Client: This site mixes exposed aromatic and aliphatic side chains with charged ones, so a binder has to cover greasy patches without stranding a charge. My target is a class I/II-fold, pyridoxal phosphate-dependent aminotransferase from Clostridium innocuum, or possibly one domain of it, and I have a 92-residue minibinder.

Target: MDGGEGLAEGFEPLHQCQQKTAQHYLKTQLPELHAVESQATYLLWIDCHVLHPFVDQFCDFLHKEHGLLVSKGSAYGKSGEDFIRINIACPNALMRTGLKRLSKGYRAFTKQFSECR

Starting binder: SAAEVAELKREYMEGMLYLRDPEARRRFARIVPPAEIARAYFSSGDYAGLMARLSRRWEAEGVSPREQAFARAMVRIDYESLGDPIQVLPPR

Consultant: Every structure and binding effect here is computed, not measured. Each candidate is compared with the parent sequence, meaning the best design so far. Mutations are always in the binder.

Client: R25 forms a salt bridge with target E37, while S81 rests on target L43 and has a backbone hydrogen bond to N87. Is binding preserved with R25->H and S81->E?

Consultant: No, it's predicted to be reduced. H25 trades the salt bridge for a hydrogen bond to E37's backbone, and E81 pairs with target R85. Either mutation could be responsible.

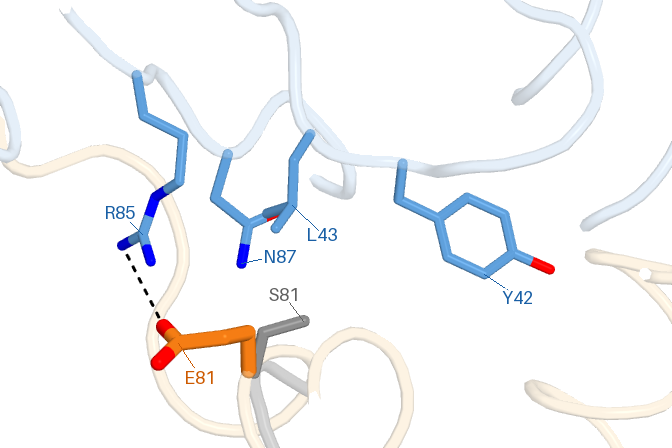
S81->E near target L43, R85 and N87, with the old side chain gray, the new one orange and target residues blue. Dashes in these pictures mark polar contacts in a single prediction; a bond that most other predictions lack is treated as absent in the text.

Client: Y12 hydrogen-bonds to target W45 and lies against both W45 and Y76. V32 touches target A40. Do Y12->L and V32->F together hurt or help?

Consultant: They hurt badly in the prediction, which yields no reliable bound arrangement. Leucine lacks tyrosine's ring and hydroxyl, and phenylalanine adds bulk, but this pair can't separate those effects.

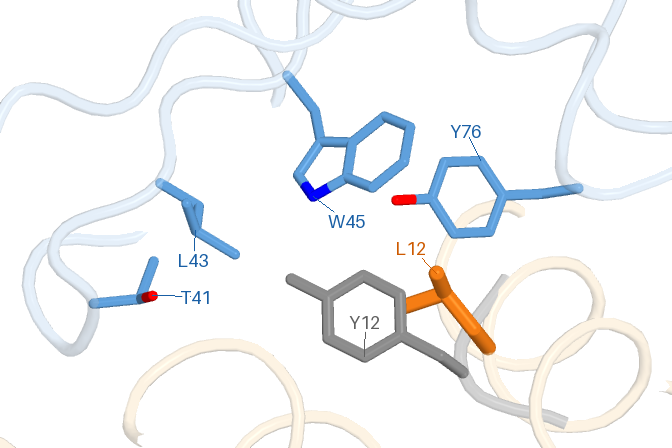
Y12->L with target T41, L43, W45 and Y76.

Client: R10 only grazes target Y76. With R10->F, is binding tightened or loosened?

Consultant: Loosened, by the look of the model. The new ring also only grazes Y76, so the contacts don't explain the loss.

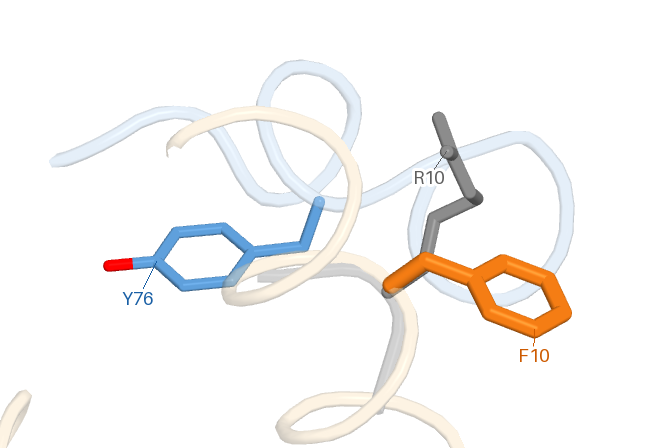
R10->F beside target Y76.

Client: L17 sits against target F83. How does L17->R change affinity?

Consultant: It probably lowers it, going by the prediction. Arginine just brushes target S79. Binder M13 also loses F83, and binder R20 loses its salt bridge to target D47. Leucine's nonpolar contact may hold this stretch of the first helix in place.

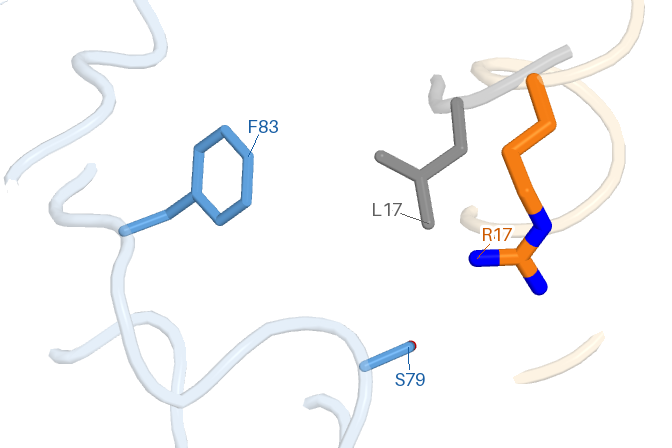
L17->R with target S79 and F83.

Client: Take V32->F alone, at that contact with target A40. Is binding preserved?

Consultant: No, predicted binding falls sharply. F32 finds no stable contact, and binder S81 loses its hold on target L43 and N87. The ring may be too large for this spot and shift the binder. This mutation could account for much of the earlier pair's loss, leaving the effect of Y12->L unknown.

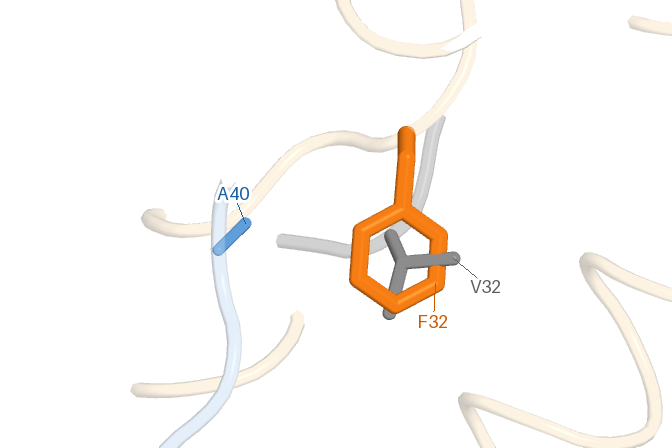
V32->F beside target A40.

Client: P91, in the tail, hardly reaches target R101. Does P91->E hurt or help?

Consultant: Neither, as modelled. E91 settles against R101 and forms a salt bridge, but an exposed ion pair may barely repay the cost of shedding water. The parent sequence stays.

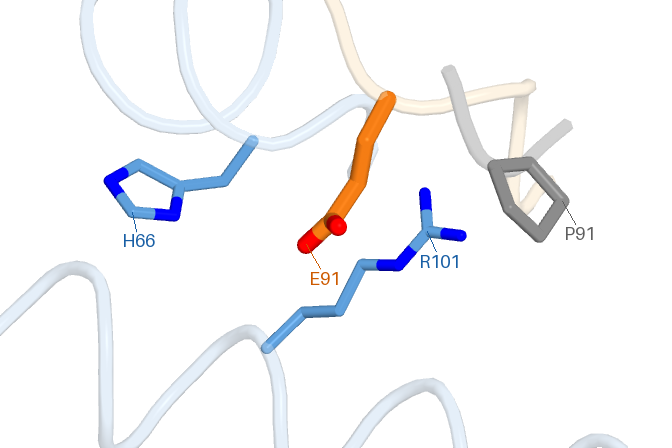
P91->E with target H66 and R101, the old binder overlaid on the new pose.

Client: With P91->M at that same glancing contact, is binding tightened or loosened?

Consultant: Seemingly neither, in the prediction. Methionine skims R101 much as proline does. With charged and nonpolar replacements both neutral, this position appears to contribute little.

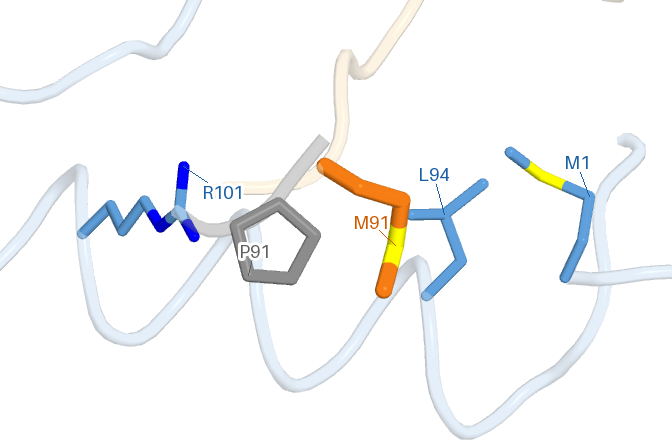
P91->M with target M1, L94 and R101, the old binder overlaid on the new pose.

Client: Back to S81, which contacts target L43 and N87. How does S81->D change affinity?

Consultant: Computed affinity probably drops. Aspartate keeps both contacts and adds a salt bridge to target R85, so the contacts alone don't explain it. Perhaps the spot accommodates little more than serine, which would fit the glutamate candidate too.

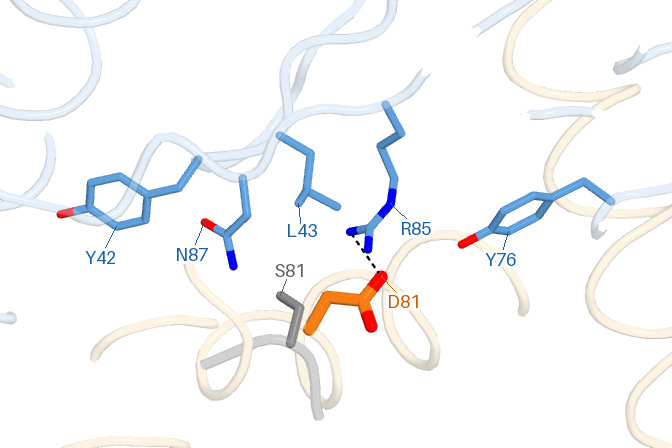
S81->D with target L43, R85 and N87.

Client: R20 makes a salt bridge to target D47. Is binding preserved with R20->E?

Consultant: No, it's expected to weaken. E20 has no lasting contact with the target. Reversing the charge removes the ion pair and probably sets one acid against another.

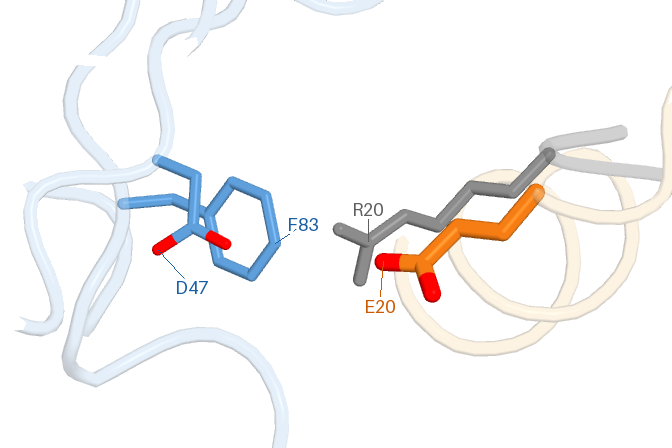
R20->E with target D47 and F83.

Client: M13 nestles among target W45, Y76, G80 and F83, and M16 leans on W45. Do M13->Y and M16->F hurt or help?

Consultant: The pair is predicted to hurt severely, and no trustworthy complex emerges. Flexible methionines can mould themselves around the target's rings, whereas rigid aromatics may not fit. I can't assign blame from this candidate alone.

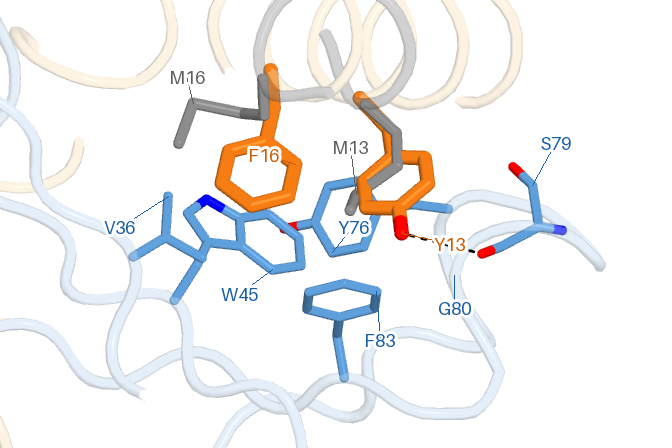
M13->Y and M16->F with target V36, W45, Y76 and F83.

Client: With only M16->F, changing that contact with target W45, is binding tightened or loosened?

Consultant: Loosened in the model, though less than with the pair. F16 keeps W45 and reaches target V36, so the contacts give no clear cause. The milder loss suggests that M13->Y adds damage of its own, at least alongside F16.

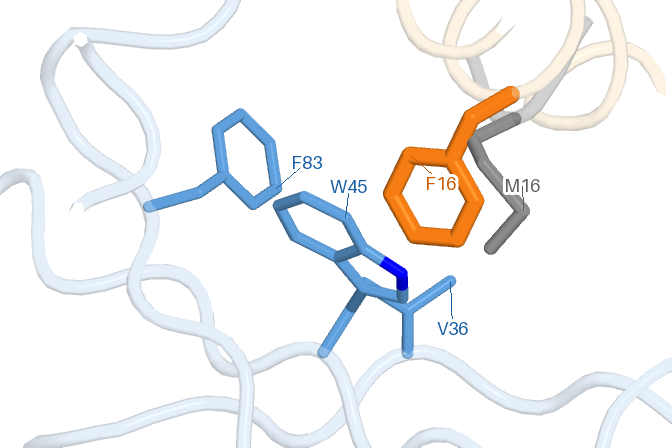
M16->F with target V36, W45 and F83.

Client: How does L17->A, shortening the side chain that meets target F83, change affinity?

Consultant: It probably lowers predicted affinity. Alanine makes no steady contact, binder M13 slips off target G80 and F83, and the bridge from binder R20 to target D47 disappears again. Since small and charged replacements cause similar losses, the site seems to need a nonpolar side chain with leucine's reach.

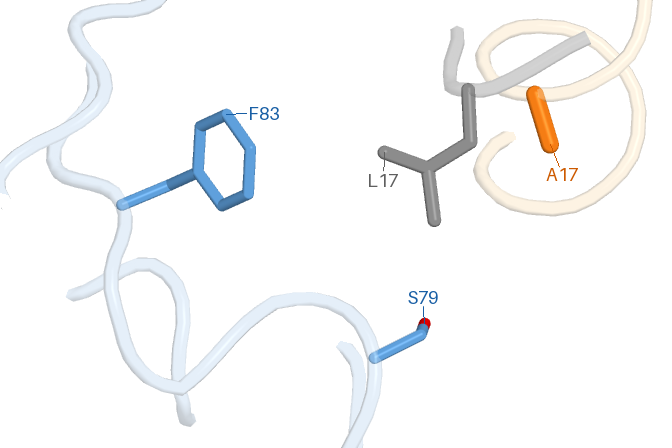
L17->A with target S79 and F83.

Client: Is binding preserved with S81->W, where serine meets target L43 and N87?

Consultant: No, the model has it reduced. Tryptophan merely brushes target R85. The backbone of binder L82 and G83 now bonds to N87, while binder D78 loses its hydrogen bond to target T41. All the replacements here are larger than serine, so size is a plausible common cause.

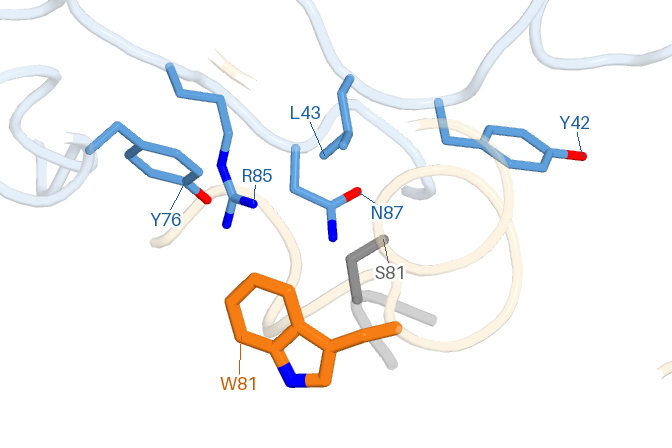
S81->W with target Y42, L43, R85 and N87.

Client: Q87, in the tail, lies on target L69, and their backbones are hydrogen-bonded. Does Q87->L hurt or help?

Consultant: It helps, according to the prediction, and gives us a new parent sequence. L87 lies against target L94, T97 and R101, displacing binder V88 from L94 and R101. The tail appears to shift along the target, and leucine probably covers that helix face better, including the nonpolar stem of the arginine.

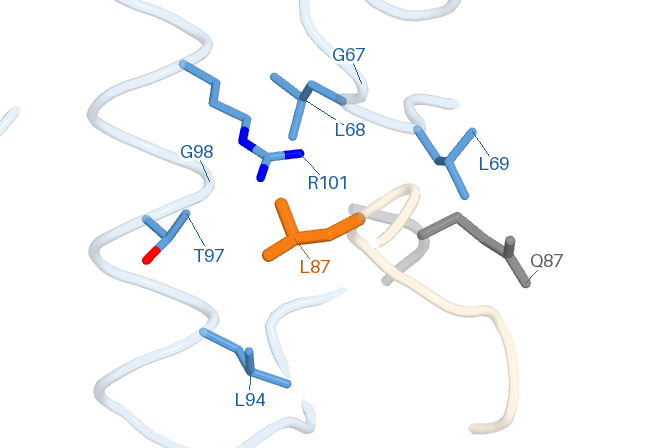
Q87->L with target L69, L94, T97 and R101.

Client: In this parent sequence, L19 touches target S38. With L19->Q, is binding tightened or loosened?

Consultant: Tightened, by the look of the prediction, so Q19 is carried forward with L87. Glutamine only skirts target S38 and A40, and binder D78 regains the hydrogen bond to target T41 that it loses with Q87->L. A polar side chain may suit this rim better, though the contacts don't settle it.

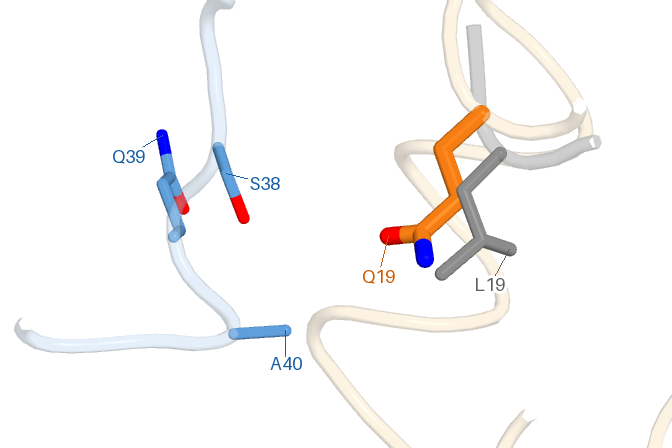
L19->Q with target S38, Q39 and A40.

Client: Binder F42 rests on target L7 and A8. Binder L89 lies on target G67 and L69, with backbone hydrogen bonds to G67 and R101. How do F42->I and L89->R change affinity?

Consultant: They probably raise it, as computed, and both are kept. I42 retains L7, while R89 has no persistent contact. Binder L82 now reaches L7 too, and binder P90 meets R101. The gain may come from neighbours repacking, but neither mutation can be credited separately.

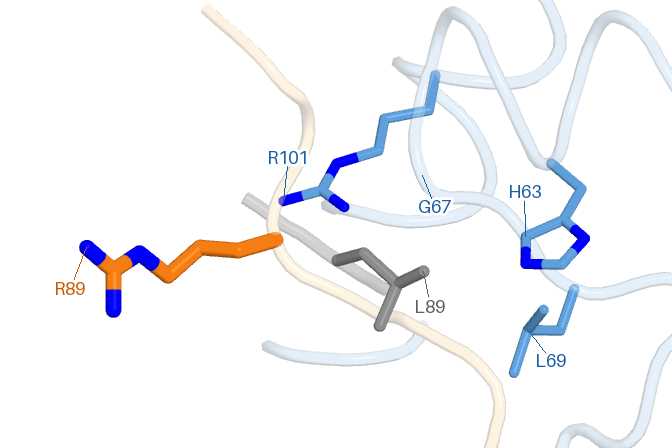
L89->R with target H63, G67, L69 and R101.

Client: Which design comes out best overall?

Consultant: The one carrying L19->Q, F42->I, Q87->L and L89->R. It is predicted to bind far better than the start, with a confidently modelled interface.

Final binder: SAAEVAELKREYMEGMLYQRDPEARRRFARIVPPAEIARAYISSGDYAGLMARLSRRWEAEGVSPREQAFARAMVRIDYESLGDPILVRPPR

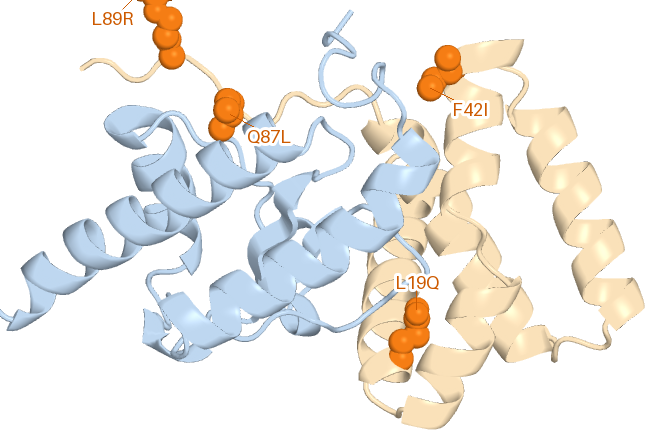
The whole final complex, with the target pale blue, the binder pale orange and side chains that differ from the start as orange spheres.

Client: So what does this target want from a binder?

Consultant: The predictions favor a first helix that covers the aromatic patch of target W45, Y76 and F83. That means flexible methionines at binder positions 13 and 16, leucine at 17 and a positive charge at 20 facing target D47. Binder Y12 and R25 keep their bonds to target W45 and E37, though neither is tested alone. Small side chains are favored at binder 32, against target A40, and at 81, against target L43.

In the tail, the predictions favor leucine at binder 87 against target T97 and R101, flanked by backbone hydrogen bonds from binder I86 and V88 to target L69 and G67. Glutamine is preferred to leucine at binder 19, I42 and R89 are supported only as a pair, and position 91 seems tolerant.

They argue against aromatic replacements at binder 10, 16, 32 and 81, shortening or charging 17, and reversing the charge at 20. A new salt bridge is not enough either, since those made to target R85 and R101 come with no predicted gain.